# Binder design against a bacterial DUF2914 protein

The target is a bacterial protein containing a DUF2914 domain, and this sequence may be just one domain of it.

Target: MKHIGAIVALSLLAGRGLAAQDTTKAAPAPPPPPAASPSVSVDEAAVAKGVVDRVPQDTGSVFPVDVGQLVLWTKVSGATSGGETTIHHVWFHGDTQVGDVELHVGGSPWRTWSKKTVPADWTGAWHVEVRDAAGTVLKRIDFTVGQ

Starting binder, a 67-residue minibinder: ETLYAPVDGDPAEVERRFRRRLSRREFRRFRREFRKLRREARREGGRGFIMLDENGVIFAMTDAPPR

A model of the two together, with the target as the first chain:
């Protein structure tokens, strides 16, 4: 994949003479625009069976196949005072994205959660990513159903 | 074709819309959770919504700041 560099040594010596012309070898890639997202950090995260009075219940990392539904509970520190932003809970079964939930963050500290149905045959490895508004993964929480 | 509804929407309308997309057993579970979540949101504040797509139902809640 990235180790096709065996051609590099030959190409560099001869290619310098050829690359002196307007080469398309180095595709002009403008730098990506800077992401101007408010700062958000994840203070706590837990996978749980439920939430009562803003507190996660029955937290863990391995759950039975008949659990039916699970919660990612997060407590985050938001951006500067007066700033509002969002985070996402992005749910994965194995490598397949099975949910993307946008959650409002209006202060610091701020608690958010999402509860996802879990079919009994969707066993094995799961994870949830907490992402900021720009799509940056702030935290990953792994768990297993069945195992 | 994601179905969205706010937790504080008209409960009869929300339940009717979701019933059309869920099996009888799934709908009973959805309704129990929806009504529970709705009561909690009305009592304690916070904002929430429900999503349904081919991957199932997601309930989402965000808190009000402690004040």
């Amino acid at each position: 994949m990235k180790h096709i560099g065996a051609i590099v040594a030959l190409s560099l010596l001869a290619g310098r003479g050829l690359a002196a012309q307007d080469t398309t070898k180095a595709a002009p890639a403008p730098p990506p625009p800077p992401a101007a997202s408010p700062s958000v950090s994840v203070d706590e995260a837990a996978v749980a069976k439920g939430v009562v009075d803003r507190v996660p219940q029955d937290t863990g990392s391995v759950f039975p196949v008949d659990v039916g539904q699970l919660v990612l509970w997060t407590k985050v520190s938001g951006a500067t005072s007066g700033g509002e932003t969002t985070i996402h809970h992005v749910w994965f079964h194995g490598d397949t994205q099975v949910g993307d939930v946008e959650l409002h963050v209006g202060g610091s500290p701020w608690r958010t959660w999402s509860k996802k149905t879990v079919p009994a045959d969707w066993t094995g490895a799961w994870h949830v990513e907490v992402r900021d508004a720009a799509g940056t993964v702030l935290k990953r929480i792994d768990f297993t159903v069945g195992q | 074709e994601t179905l969205y509804a706010p937790v504080d929407g008209d409960p009869a309308e929300v339940e009717r819309r979701f019933r059309r997309r869920l099996s009888r057993r799934e709908f009973r579970r959805f309704r129990r959770e929806f009504r529970k979540l709705r009561r909690e949101a009305r009592r304690e504040g916070g904002r929430g919504f429900i999503m349904l797509d081919e991957n199932g139902v997601i309930f989402a809640m965000t808190d009000a700041p402690p004040r």

The site lies along the target's strands, chiefly Gln97 to His104 and Trp110 to Thr117, and nearby loops. All structures here are computer models, and every binding effect is predicted from them rather than measured.

Each round alters the baseline, the best design so far, which changes only where stated. Replaced residues belong to the binder, and the partners they touch to the target.

## Round 1: V57S, P65L

Val57 pairs its backbone with Thr117, and Pro65 rests on Trp110. If the baseline takes both replacements, which way does predicted binding move?

Result: Sharply downward, most likely. No reliable pose emerges. Serine may support the binder's pairing strand poorly, while leucine loosens a loop that proline stiffens.

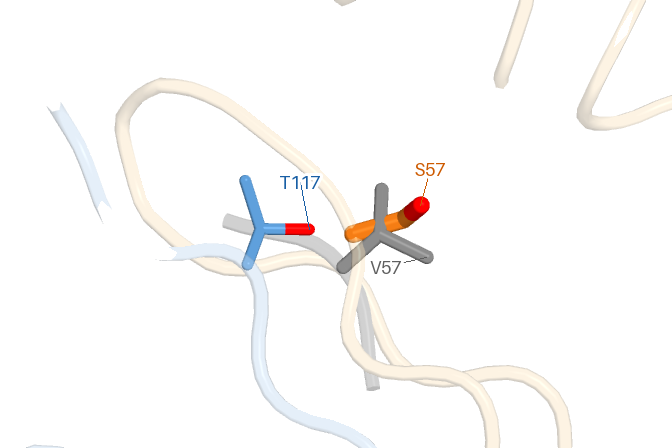
V57S near target Thr117, with the old side chain gray, the new one orange and target residues blue. These views use one predicted model apiece and draw its polar contacts as dashes; the text goes by what most predictions agree on, which may be fewer bonds.

## Round 2: E33R, F59Y, A64L

Glu33 hydrogen-bonds to Gln69 and forms a salt bridge with Lys115. Phe59 pairs with and lies against Lys115, while Ala64 grazes Trp110 and Arg111. Do these replacements hurt predicted binding?

Result: Yes, badly. The binder's placement becomes uncertain. Putting arginine near the target's positive Lys115 is one plausible cause.

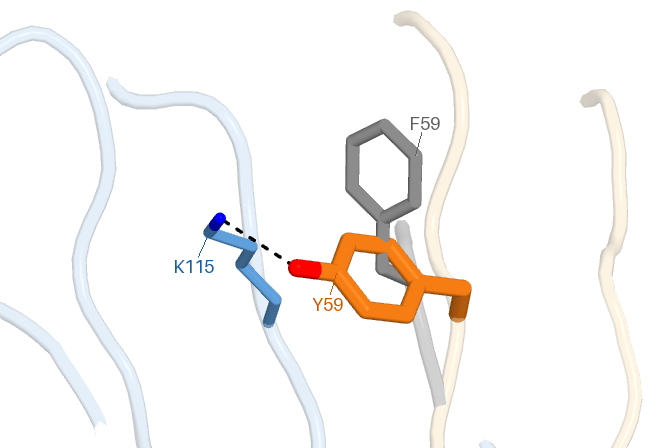
F59Y near target Lys115.

## Round 3: L37A, N55F, D63P

Leu37 touches Trp113, and Asn55 touches Val98 and Trp122. Asp63 forms salt bridges with Arg54 and Arg111, plus backbone bonds to Trp110 and Arg111. What do these replacements do to predicted affinity?

Result: They lower it. Phe55 keeps its contacts, but Ala37 loses Trp113. Pro63, lacking both charge and a backbone NH, retains only packing, and binder Thr62 loses its hydrogen bonds. These losses probably contribute.

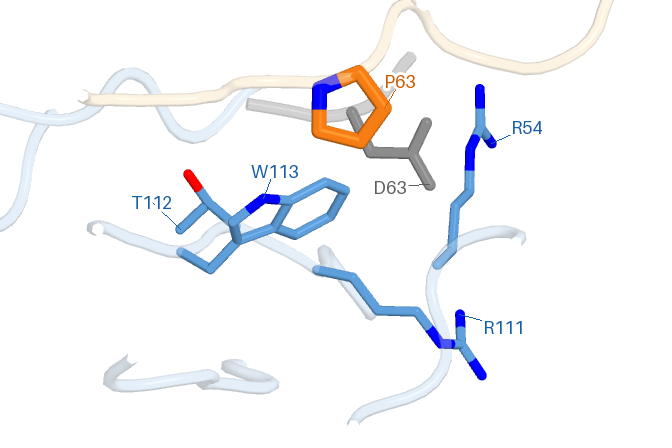
D63P with target Arg54, Arg111, Thr112 and Trp113.

## Round 4: R43P, F49R, D63T

Arg43 forms a salt bridge with Asp53, Phe49 rests on Val101, and Asp63 engages Arg54 and Arg111. Would this be a step backward?

Result: Yes, predicted binding worsens. Arg49 trades its packing for a salt bridge with Glu102, and Thr63 keeps its backbone pairing without salt bridges. Pro43 loses Asp53 and may distort the binder's helix.

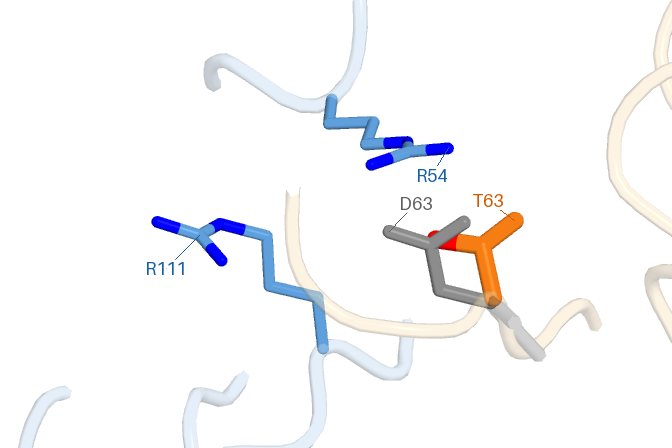
D63T with target Arg54 and Arg111.

## Round 5: I58L, F59N, T62Y

Ile58 sits against Val101 and Lys116, Phe59 against Lys115, and Thr62 hydrogen-bonds to Trp110 and the His104 backbone. Do these replacements weaken the modelled interaction?

Result: Yes, greatly, leaving no dependable pose. All three fall in the binder's pairing strand, and leucine and asparagine favor strands less than the residues they replace, which may matter.

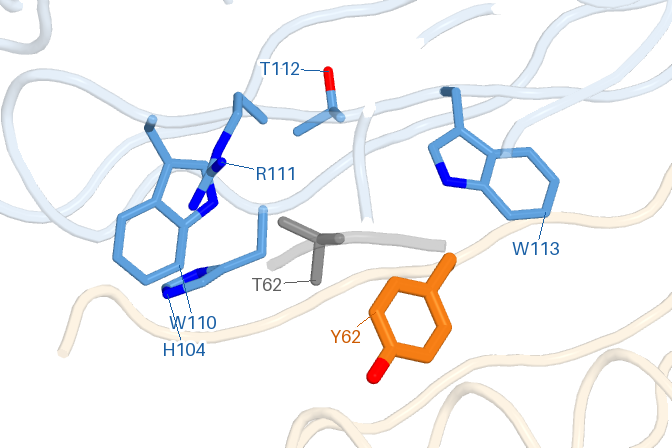
T62Y laid onto the baseline's pose, near target His104, Trp110 and Trp113.

## Round 6: E33Y, R43N, M61L

Glu33 engages Gln69 and Lys115, Arg43 engages Asp53, and Met61 pairs with and rests on Trp113. With these replacements, where does predicted binding go?

Result: Far downward, and the pose shifts. Tyr33 and Asn43 make hydrogen bonds but no salt bridges, although binder Glu40 picks up Lys115. Leu61 hardly reaches Trp113, suggesting that the strand pairing has partly opened.

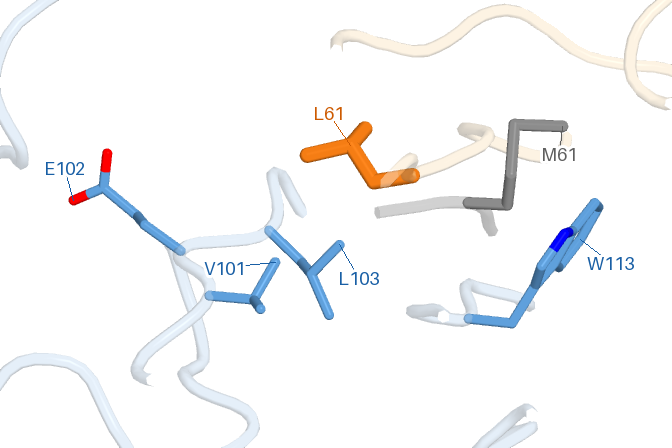
M61L near target Leu103 and Trp113, with the old binder laid onto the new pose.

## Round 7: R47Q, N55E, D63E

Arg47 hydrogen-bonds to and rests on His104, Asn55 touches Val98 and Trp122, and Asp63 bridges Arg54 and Arg111. Does predicted binding suffer?

Result: Yes, severely. Gln47 nearly loses His104, but Glu55 keeps its contacts and Glu63 both salt bridges. The contacts do not fully explain so large a drop.

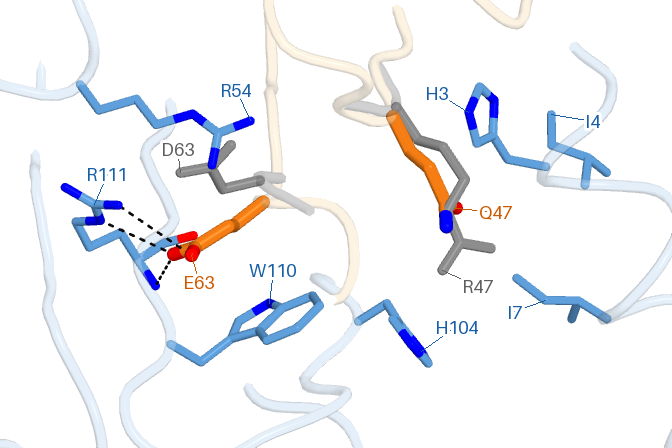
D63E and R47Q with target residues including Arg54, His104 and Arg111.

## Round 8: M51F, I58L, M61L

Met51 brushes Asp100 and Val101, Ile58 lies against Val101 and Lys116, and Met61 against Trp113. What happens to predicted affinity?

Result: It falls steeply, with no trustworthy pose. I58L and M61L have each appeared in an earlier large loss, hinting that side-chain shape matters here as well as hydrophobicity.

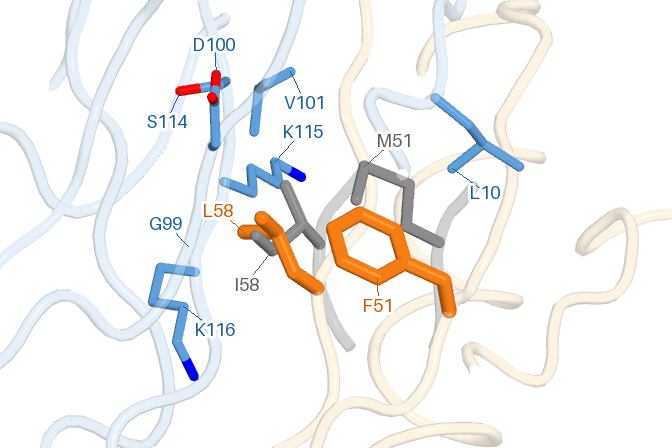
I58L and M51F with target residues including Asp100, Val101 and Lys116.

## Round 9: P6E, M51K, V57I

Pro6 has no lasting target contact, Met51 brushes Asp100 and Val101, and Val57 bonds to Thr117 through its backbone. Is this a step backward?

Result: No, a predicted step forward, and all three enter the baseline. Lys51 hydrogen-bonds to the Asp100 backbone, while the larger Ile57 adds packing on Thr117. Either could help, and Glu6, though making no steady contact, cannot be excluded.

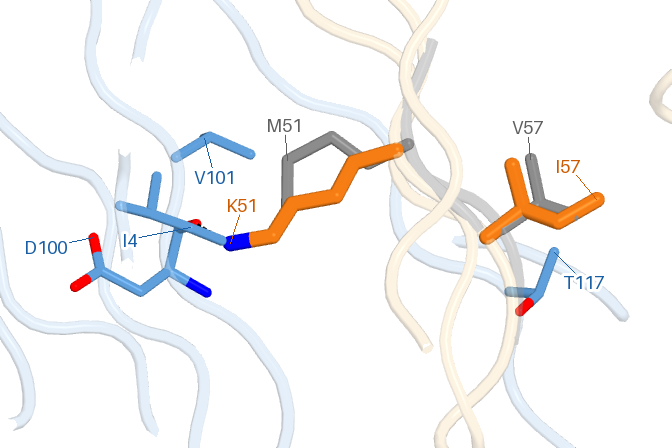
V57I and M51K with target residues including Asp100, Val101 and Thr117.

## Round 10: E33R, I57V

Glu33 forms its salt bridge with Lys115, and Ile57 rests on Thr117. Does the modelled interaction weaken?

Result: Yes, greatly. Arg33 merely touches Gln69, and Val57 keeps only backbone bonds. Since valine is compatible with the starting pose, the charge reversal is the likelier culprit.

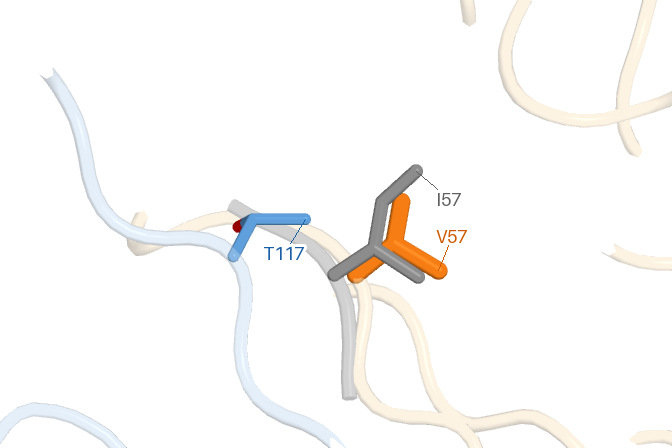
I57V near target Thr117.

## Round 11: E44D, K51P, N55S

Glu44 forms a salt bridge with Arg54 near the like-charged Asp53. Lys51 bonds to Asp100, and Asn55 touches Val98 and Trp122. Which way would predicted binding move?

Result: Steeply downward, without a settled pose. Proline may disrupt the binder's second strand, and the shorter Asp44 and Ser55 may fall short of their partners.

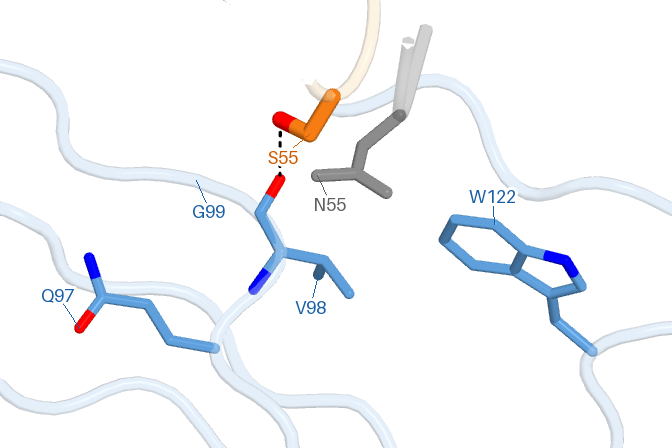
N55S with target Gln97, Val98, Gly99 and Trp122.

## Round 12: E33K, E44D, M61Y

Glu33 and Glu44 form salt bridges with Lys115 and Arg54 respectively, and Met61 rests on Trp113. Do these replacements hurt predicted binding?

Result: Yes, they do. Tyr61 keeps Trp113 and adds a hydrogen bond to Arg54, but Lys33 and Asp44 both forfeit their salt bridges, which probably outweighs that gain.

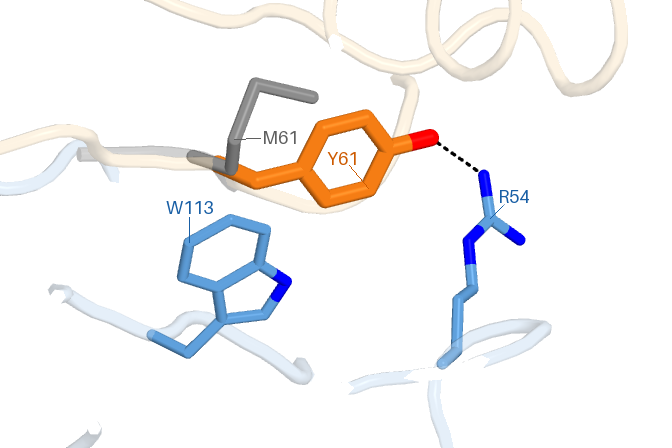
M61Y with target Arg54 and Trp113.

## Round 13: T62H, D63S

Thr62 hydrogen-bonds to His104 and Trp110, and Asp63 bridges Arg54 and Arg111. What does this pair do to predicted affinity?

Result: Nothing meaningful, and the baseline stays. His62 loses the Trp110 bond but packs against Leu103 and His104. Ser63 keeps only backbone pairing with Arg111, so its salt bridges seem dispensable, unless the new packing compensates.

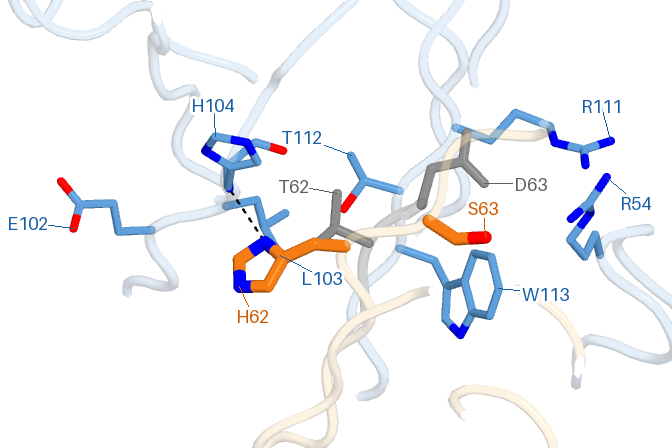
D63S and T62H with target residues including Arg54, Leu103, His104 and Arg111.

## Round 14: Y4R, I57K, D63Q

Tyr4 makes no lasting target contact, Ile57 rests on Thr117, and Asp63 engages Arg54, Trp110 and Arg111. Would this set the binder back?

Result: Yes, predicted binding worsens drastically, and no clear pose remains. Arg4 might disturb the binder's fold, Lys57 lacks isoleucine's strand-favoring branch, and Gln63 may be too long.

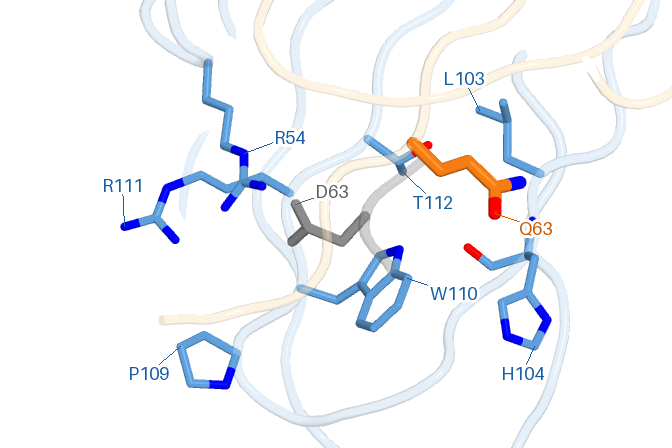
D63Q with target residues including Arg54, Trp110 and Arg111.

## Round 15: K36W, F59H

Lys36 sits near the like-charged Lys115, on which Phe59 rests. Does this pair weaken the modelled interaction?

Result: Yes, greatly, and the pose becomes uncertain. Tryptophan may be too bulky, but all three replacements of Phe59 accompany a lost pose, suggesting that its nonpolar ring matters.

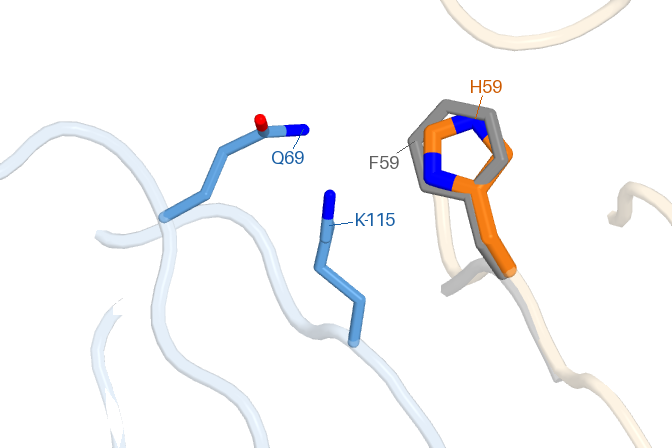
F59H with target Gln69 and Lys115.

## Round 16: G9D, K36E

Gly9 has no lasting target contact, and Lys36 lies close to Lys115. Given both replacements, where does predicted binding head?

Result: Upward, most likely, and both join the baseline. Neither new residue touches the target steadily, so relief of repulsion from Lys115 is a plausible reason. Binder Phe49 also shifts its packing from Glu102 to Leu103.

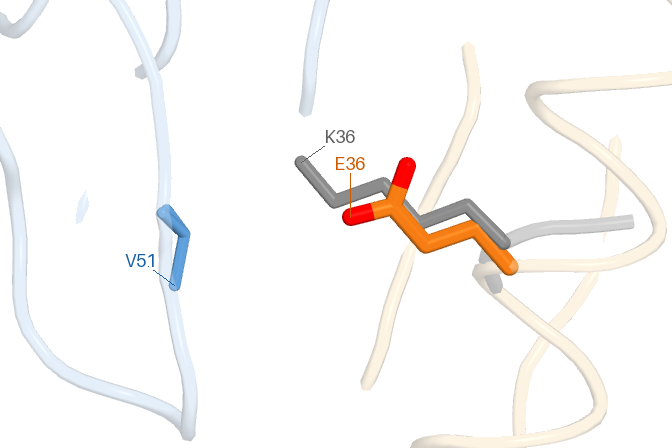
K36E with target Val51.

## Round 17: L22M, F49L, D63N

Leu22 makes no lasting target contact, Phe49 rests on Val101 and Leu103, and Asp63 now only packs against Trp110. Is predicted binding harmed?

Result: No, it improves, and all three are kept. Asn63 makes backbone bonds to Trp110 and Arg111, perhaps securing the strand's end. Leu49 keeps Val101, and Met22 makes no steady contact. Binder Thr62 gains packing on Leu103, while binder Arg43 loses its salt bridge.

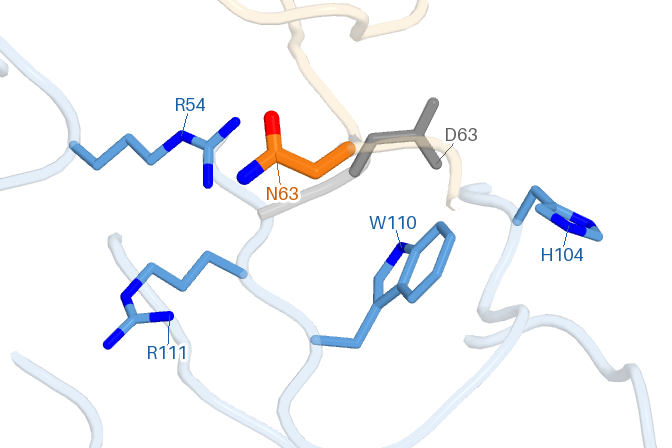
D63N with target Arg54, His104, Trp110 and Arg111.

## The best design

Round 17 gives the best design, with a confidently modelled interface and far better predicted binding than the start. It carries P6E, G9D, L22M, K36E, F49L, M51K, V57I and D63N.

Final binder: ETLYAEVDDDPAEVERRFRRRMSRREFRRFRREFRELRREARREGGRGLIKLDENGIIFAMTNAPPR

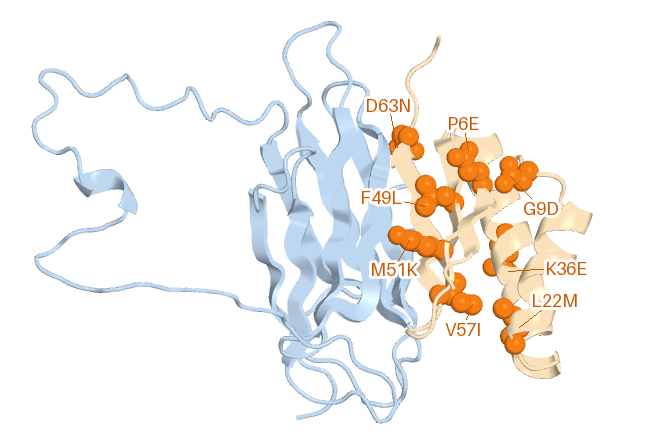
The final complex, with the target pale blue, the binder pale orange and side chains that differ from the start as orange spheres.

## What this target wants

No replacement is tested alone, so these preferences are inferred. The predictions favor a binder strand whose residues 57, 59, 61 and 63 pair with target Thr117, Lys115, Trp113 and Arg111. Nonpolar Ile57, Ile58, Phe59 and Met61 suit this strand, followed by threonine or perhaps histidine at 62 and a short polar residue such as asparagine at 63.

Around it, they favor binder Glu33 and Glu44 opposite target Lys115 and Arg54, and an acidic residue rather than lysine at 36. Binder Leu37 and Leu49 cover target Trp113 and Val101, while binder Arg47, Lys51 and Asn55 meet target His104, Asp100 and Trp122 respectively.

They disfavor positive charge at binder position 33, a shorter acid at 44, serine or lysine at 57, leucine at 58 or 61, more polar residues at 59, longer side chains at 63, and new prolines within the helix or strands.